Researcher: The target is a DUF5666 domain-containing protein from Corallococcus llansteffanensis. Target sequence: MPLETPDFYGTVTMAEGQGFTVRDDDGVERPFVVAPTTRILRDGKRVARAQLHEGVQVHTTYGERLGTWVATDVEIYSGTPSRDLTAAAAPAKR
Starting nanobody, the binder: QVQLVETGGGLVQPGGSLRLSCTASGFDFSGAMMTWYRQAPGKQRELVAVINEEYGLINYTDSVRGRFTISRDNTKNMVYLQMNSLKPEDTAVYYCNVGISSSWGQGTQVTVSS

In silico complex, binder last:
């Protein structure tokens, strides 16, 4: 059975090279690696990596490899995300 | 258990230098993403530098670029932060961390007195 895919919501605080960092609304800041397989998305469509820059809001799905969080999907969104986690009741069906 | 111990902080004049050290244990240090953060009084903790040699990643926040250098010694399970040309704005408690851990050490105080 595959494990649940871990994720992290926040605002990008640094993005250069093969990495970016994200700070959530509790002030927790996490670094992630952008691997060649990482998809950067906006509105479900792949966009250029340059759109991943300081100040954008992202939903990062990631895996662990050797003590490193490696992003699998980074979804860029606009607007302030709701802190009411009942919005998780509308997850995309797949 | 991840354990992180920061040392090397102190009181220094503007323009001075300090070298911070971080001893890490409780995880596979080779290949791990290691970071330095800092927190000034009344401010959020901010990322200062990151290193992951497997991905060729070395990066810094803009305010320290060119003055600070992150490095690591995998044989000693240590991470370093060489801090040159220190400014009063660099005054903070400095913490190291590993990318998969939410645990924090005590940190080490750096005070740059003008």
């Amino acid at each position: 059975m595959p494990l649940e895919t871990p994720d992290f919501y926040g605002t990008v605080t640094m993005a250069e090279g093969q990495g970016f960092t994200v700070r959530d609304d509790d002030g927790v800041e996490r670094p992630f690696v952008v691997a060649p397989t990482t998809r950067i998305l906006r509105d479900g469509k792949r966009v250029a990596r340059a759109q991943l820059h300081e100040g954008v809001q992202v939903h990062t799905t990631y895996g662990e490899r050797l003590g490193t969080w490696v992003a699998t999907d980074v979804e860029i969104y606009s607007g302030t995300p709701s802190r009411d986690l009942t919005a998780a009741a509308a997850p995309a069906k797949r | 258990q991840v354990q992180l111990v920061e040392t090397g902080g102190g009181l220094v004049q503007p323009g001075g230098s300090l070298r911070l050290s971080c001893t890490a244990s409780g995880f596979d240090f080779s290949g791990a993403m290691m970071t330095w953060y800092r927190q000034a009084p009344g401010k959020q903790r901010e990322l200062v530098a990151v290193i992951n040699e497997e991905y060729g990643l070395i990066n810094y926040t803009d305010s320290v670029r060119g003055r600070f250098t992150i490095s690591r010694d995998n044989t000693k399970n240590m991470v370093y932060l060489q801090m040159n040309s220190l400014k009063p704005e660099d005054t903070a408690v400095y913490y190291c961390n590993v990318g998969i851990s939410s645990s924090w050490g005590q940190g080490t105080q750096v005070t740059v007195s003008s």
Structures and outcomes alike are computed, not measured: whether a swap strengthens, weakens or preserves binding is a computational judgement.

Researcher: Start with binder position 100 in CDR3, counting sequentially along the chain. Would I100→T disrupt binding to the target?

Modeller: No, it is predicted to enhance binding, by a large margin. With I100, the model finds no reliable placement of the binder on the target. With T100, the side chain hydrogen-bonds to the target's E64 and rests against E64, G67 and W69. A likely reason is polarity: threonine can hydrogen-bond to a charged glutamate, and isoleucine's side chain cannot. The T100 mutant becomes the current lead.

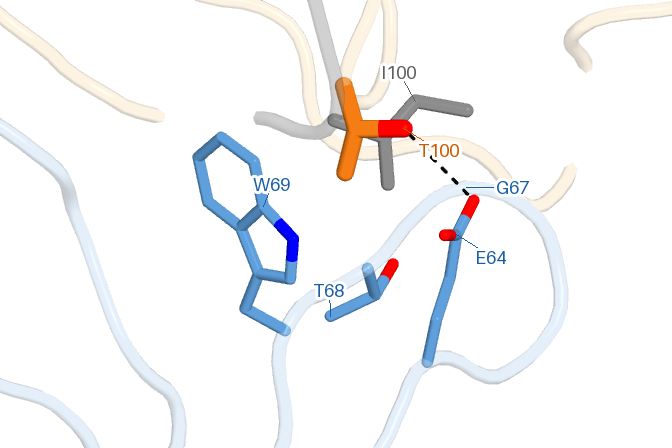
I100→T in close-up, with the old side chain gray, the new one orange and the target's E64, G67, T68 and W69 blue. Dashes in these pictures mark polar contacts in a single prediction; the description keeps to bonds found in a majority of the models.

Researcher: Next, CDR2. Y55 lies against the target's V33 and V70. Would Y55→W leave the binder binding any differently from the current lead?

Modeller: Yes, more weakly, according to the prediction. W55 keeps V33 and V70 and adds A35, while the binder's E54 gains a salt bridge with the target's R65. Those contacts look at least as good as before, so they don't explain the drop. The current lead keeps Y55.

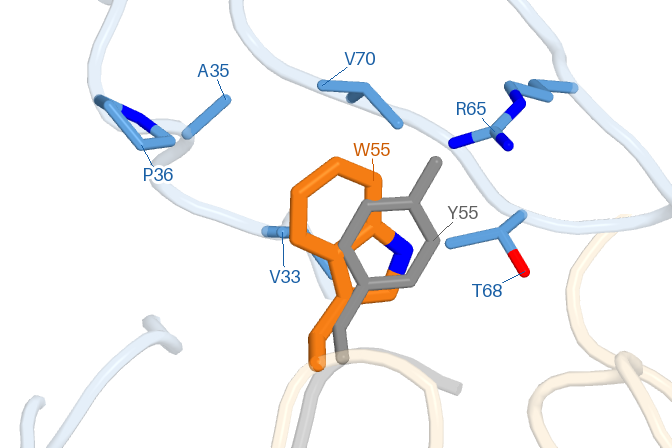
Y55→W beside the target's V33, A35, P36, R65, T68 and V70.

Researcher: Now three swaps together on that same lead: D28→T in CDR1, Y55→W in CDR2 and G99→A in CDR3. Does the set compromise binding?

Modeller: No, it's a large predicted improvement. Position 28 has no steady target contact before or after. W55 now lies against V33 and A35, and its backbone hydrogen-bonds to Q18. G99 only grazed G67, whereas A99 sits against P31. Elsewhere, the binder's Y37 gains contact with E29, but Q44 and N59 lose hydrogen bonds to the backbones of D26 and E16, and L47 leaves P31. Alanine's small methyl group may help by giving P31 something to rest on, but the swaps came together, so none can claim the gain. Y55→W alone was predicted to be worse in the previous background. The triple mutant is now the current lead.

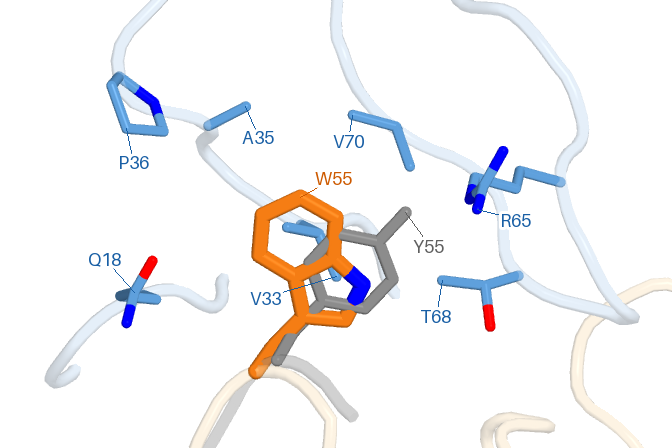
Y55→W from the triple mutant, with the target's Q18, V33, A35, P36, R65, T68 and V70.

Researcher: G31 in CDR1 skims the target's L66 and T68. If the G31→S mutant were made, would it lose grip on the target?

Modeller: Yes, its grip is expected to loosen. S31 makes firmer contact with L66, and the binder's E54 picks up a salt bridge with the target's R65. Nothing in the contacts accounts for the loss. One possibility is that a polar serine gains little from greasy L66. G31 stays in the lead.

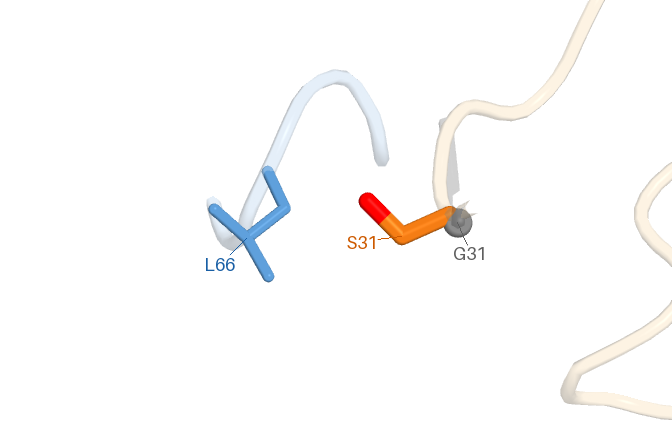
G31→S next to the target's L66.

Researcher: Another triple: V50→D and W55→Y in CDR2, with T100→I in CDR3. Would it disrupt binding to the target?

Modeller: Yes, binding is predicted to be badly disrupted, and the model no longer places the binder reliably. In the lead, V50 rests on P31, W55 covers V33 and A35 with a backbone hydrogen bond to Q18, and T100 bonds to E64 while touching G67, T68 and W69. The mutant puts a charge where valine met proline and removes the threonine's polar group, both plausible costs. The set can't apportion blame, though I100 also fared worse than T100 when that position was tested alone. The lead is unchanged.

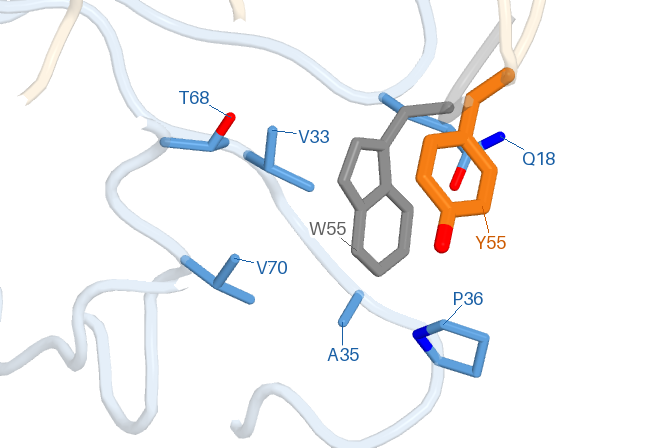
W55→Y, with the mutant laid onto the earlier design's pose, near the target's Q18, V33, A35, P36, T68 and V70.

Researcher: Try N52→E and E54→D in CDR2 with A99→V in CDR3. Would this mutant bind any differently from the current lead?

Modeller: Yes, far more weakly, by prediction. N52 hydrogen-bonds to the target's T68, but E52 only skims it. D54 forms a salt bridge with the target's R65, which E54 merely brushed. V99 keeps P31 and reaches T68 and W69, yet neighbouring T100 loses its hydrogen bond to E64 and its contact with T68. M33 gains V33 and L47 gains P31. The bulkier valine may crowd T100, but with three swaps that remains a guess. The lead holds.

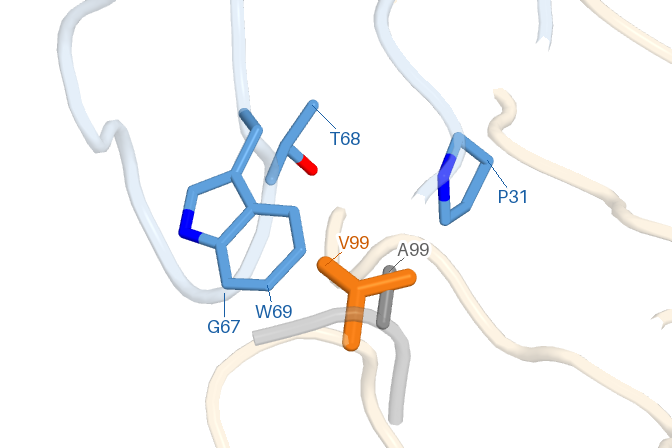
A99→V from the triple mutant, facing the target's P31, G67, T68 and W69.

Researcher: Back to position 55 by itself. Does W55→M compromise binding relative to the current lead?

Modeller: Yes, it is predicted to compromise it severely. M55 still touches V33, but contact with A35 and the backbone hydrogen bond to Q18 both go. Methionine lacks tryptophan's broad aromatic surface, which probably matters here. W55 stays.

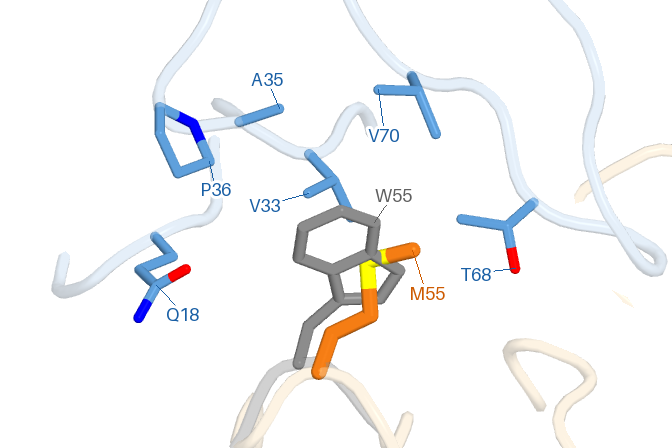
W55→M against the target's Q18, V33, A35, P36, T68 and V70.

Researcher: N59, late in CDR2, rests against the target's M14. If the N59→F mutant were made, would it lose grip?

Modeller: No, its grip is predicted to stay about the same. F59 covers M14, E16, G19 and T21. L47 also reaches P31, T61 reaches M14, and the binder's E54 pairs with the target's R65. The contacts don't show why so much added touch brings no predicted gain. The lead retains N59.

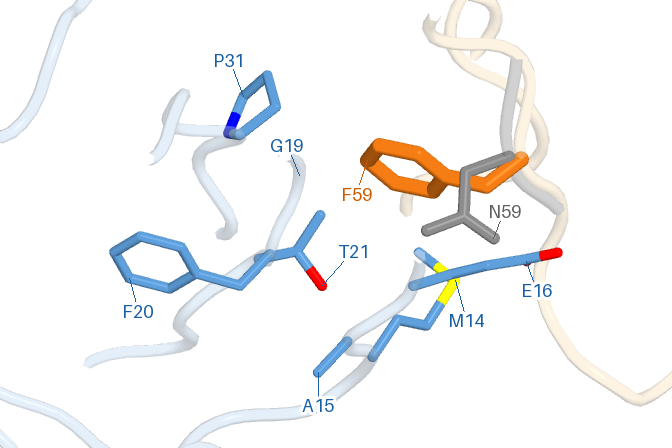
N59→F over the target's M14, A15, E16, G19, F20, T21 and P31.

Researcher: N52 again, this time alone. Would N52→M disrupt binding to the target?

Modeller: Yes, the prediction is a large disruption, with no dependable placement for the mutant. N52's hydrogen bond to the target's T68 is the contact at stake. Methionine is similar in reach but has no polar group to replace the amide, which likely explains the loss. N52 remains.

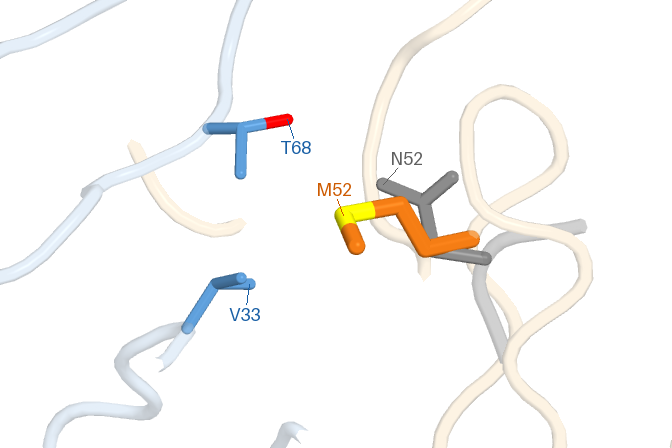
N52→M near the target's V33 and T68.

Researcher: L57 in CDR2 sits against the target's G19. Would L57→I leave the binder binding any differently from the current lead?

Modeller: Yes, more strongly, the prediction says. I57 keeps G19 and adds Q18, while the binder's N59 regains a hydrogen bond to the backbone of E16. Leucine and isoleucine are equally greasy and nearly equal in size, so the difference is probably one of shape. The I57 mutant becomes the current lead.

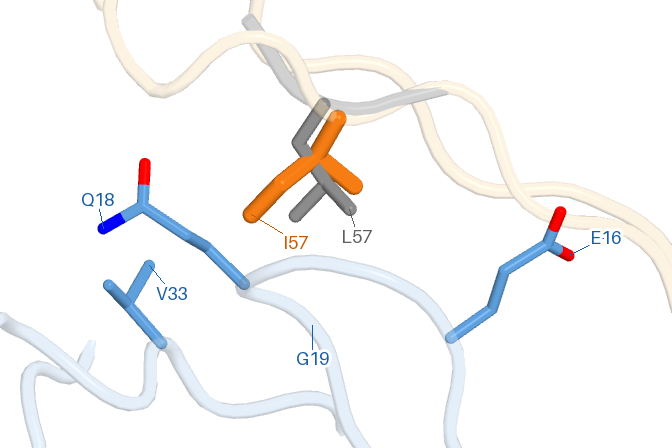
L57→I beside the target's E16, Q18, G19 and V33.

Researcher: Return to CDR1 with something much larger. Does G31→W compromise binding relative to the new lead?

Modeller: Yes, it is predicted to compromise it. W31 lies against L66 and its backbone hydrogen-bonds to T68, while A32 gains G67. As with serine here, added contact comes with a weaker prediction, and the contacts don't say why. G31 is retained.

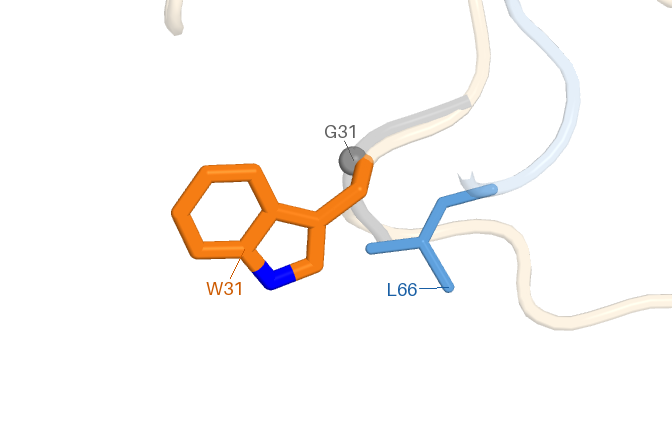
G31→W against the target's L66.

Researcher: Position 99 alone, then. If the A99→I mutant were made, would it lose grip on the target?

Modeller: Yes, its grip is predicted to loosen greatly. I99 keeps P31 and adds G67, T68 and W69. But T100 loses T68, N59 loses its hydrogen bond to the backbone of E16, and the binder's E46 comes near the target's E29, two negative charges together. L47 gains P31 and W55 gains Q18. The larger side chain probably takes up room its neighbours need. A99 stays in the lead.

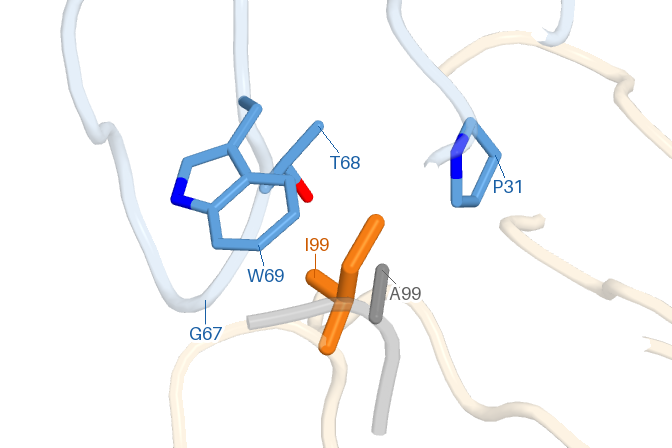
A99→I with the target's P31, G67, T68 and W69.

Researcher: M33 in CDR1 lies against the target's P31 and T68, with backbone hydrogen bonds to G67 and T68. Would M33→Y disrupt binding?

Modeller: Yes, binding is predicted to be strongly disrupted. Y33 keeps all of those contacts, adds F32 and V33, and hydrogen-bonds to F32's backbone. The losses are elsewhere: V50 comes away from P31, and N59 drops its hydrogen bond to E16's backbone. Tyrosine's extra bulk may disturb those neighbours, though the contacts alone hardly account for so large a fall. M33 stays.

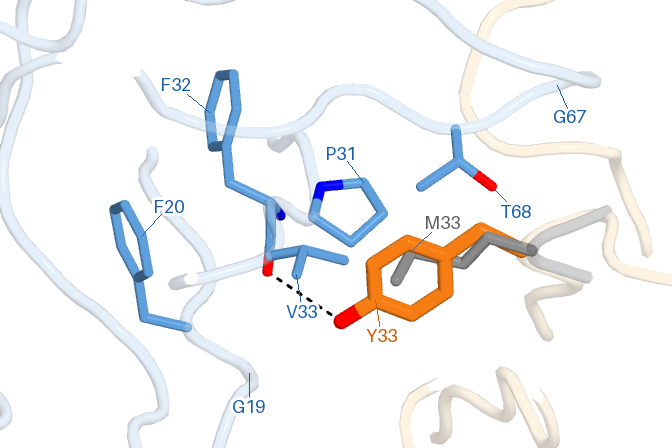
M33→Y among the target's G19, F20, P31, F32, V33, G67 and T68.

Researcher: What about an aromatic ring at position 99? Would A99→F bind any differently from the current lead?

Modeller: Yes, far more weakly, as predicted, and the model can't settle where the mutant sits. A99's contact with P31 can therefore no longer be counted on. Size is the likely problem, in line with isoleucine's result here. The lead keeps A99.

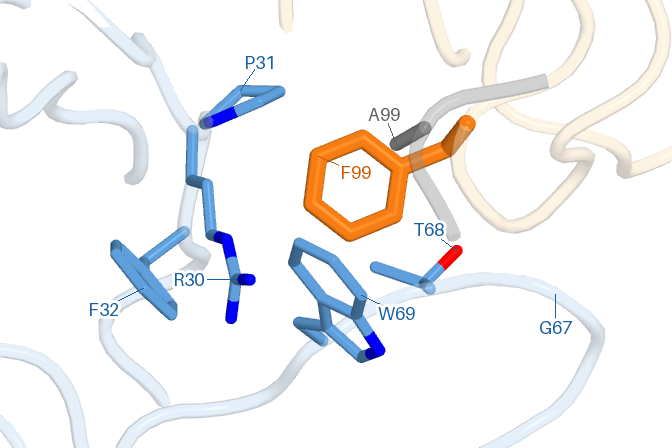
A99→F near the target's R30, P31, F32, G67, T68 and W69.

Researcher: I57 now touches Q18 and G19. Does I57→T compromise binding?

Modeller: Yes, a large predicted loss. T57 only skims Q18, G19 and V33. Y37 also loses E29, while L47 gains M14. Threonine is smaller and more polar than isoleucine, so it probably offers less greasy surface. I57 is kept.

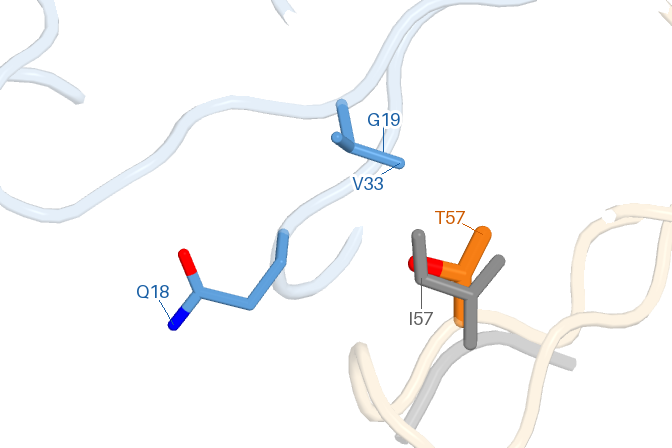
I57→T by the target's Q18, G19 and V33.

Researcher: One more triple: N52→S in CDR2, with A99→L and T100→F in CDR3. Would this mutant lose grip on the target?

Modeller: Yes, its grip is predicted to loosen greatly, and no trustworthy placement emerges. The swaps put at risk N52's hydrogen bond to T68, A99's contact with P31, and T100's hydrogen bond to E64 along with its contacts on G67, T68 and W69. Phenylalanine can't replace threonine's side-chain hydrogen bond, a probable cost, but the three effects can't be separated. The lead stands.

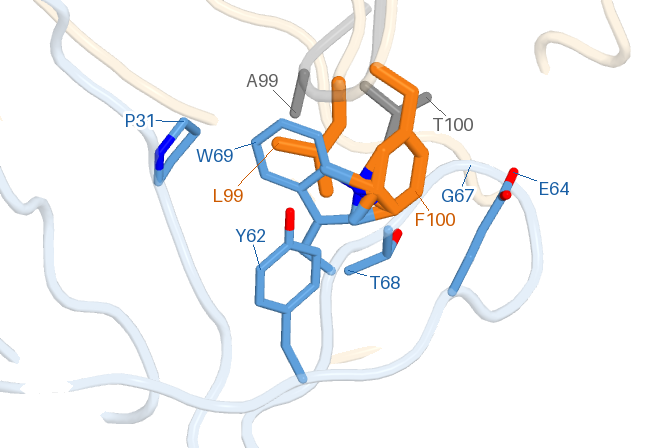
A99→L and T100→F near the target's P31, Y62, E64, G67, T68 and W69.

Researcher: Which design finishes as the overall best?

Modeller: The I57 mutant, which carries D28→T, Y55→W, L57→I, G99→A and I100→T relative to the start. It is predicted to bind far better than the starting nanobody. Final sequence: QVQLVETGGGLVQPGGSLRLSCTASGFTFSGAMMTWYRQAPGKQRELVAVINEEWGIINYTDSVRGRFTISRDNTKNMVYLQMNSLKPEDTAVYYCNVATSSSWGQGTQVTVSS

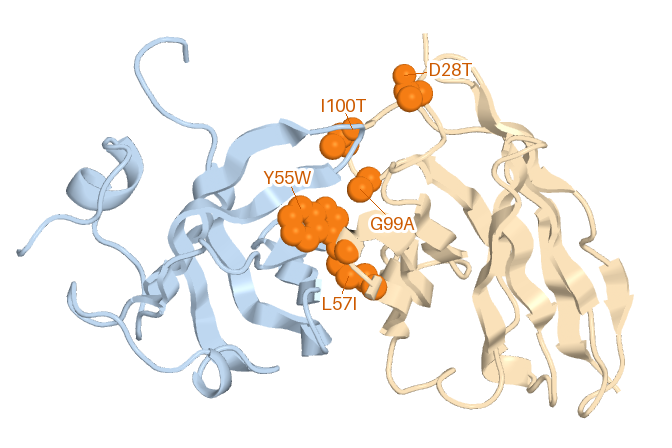
The whole final complex, target pale blue and binder pale orange, with the side chains that differ from the start as orange spheres.

Researcher: So what does this target want from a binder?

Modeller: The predictions favor a small polar T100 to bond with E64, and N52 to bond with T68. Methionine fails at 52 by itself; glutamate and serine were tried there only in groups. They favor greasy side chains at two CDR2 positions: isoleucine at 57 over leucine or threonine, and, in the later background, tryptophan at 55 over methionine. Tryptophan's advantage over tyrosine is less certain, since it depends on the background or on accompanying swaps.

Small A99 suits P31. Isoleucine and phenylalanine are clearly disfavored there, and valine and leucine appeared only in losing groups. G31 and M33 are best left alone, while N59 tolerates phenylalanine without gain. V50 also rests on P31, and a charge there came only in a losing set.

Around these, the framework contributes too: Y37 and L47 meet E29, and the binder's R65 pairs with the target's E16. The main thing to avoid is judging a swap by added contact alone. At positions 31, 33 and 99, larger side chains touched more of the target and were still predicted to bind worse.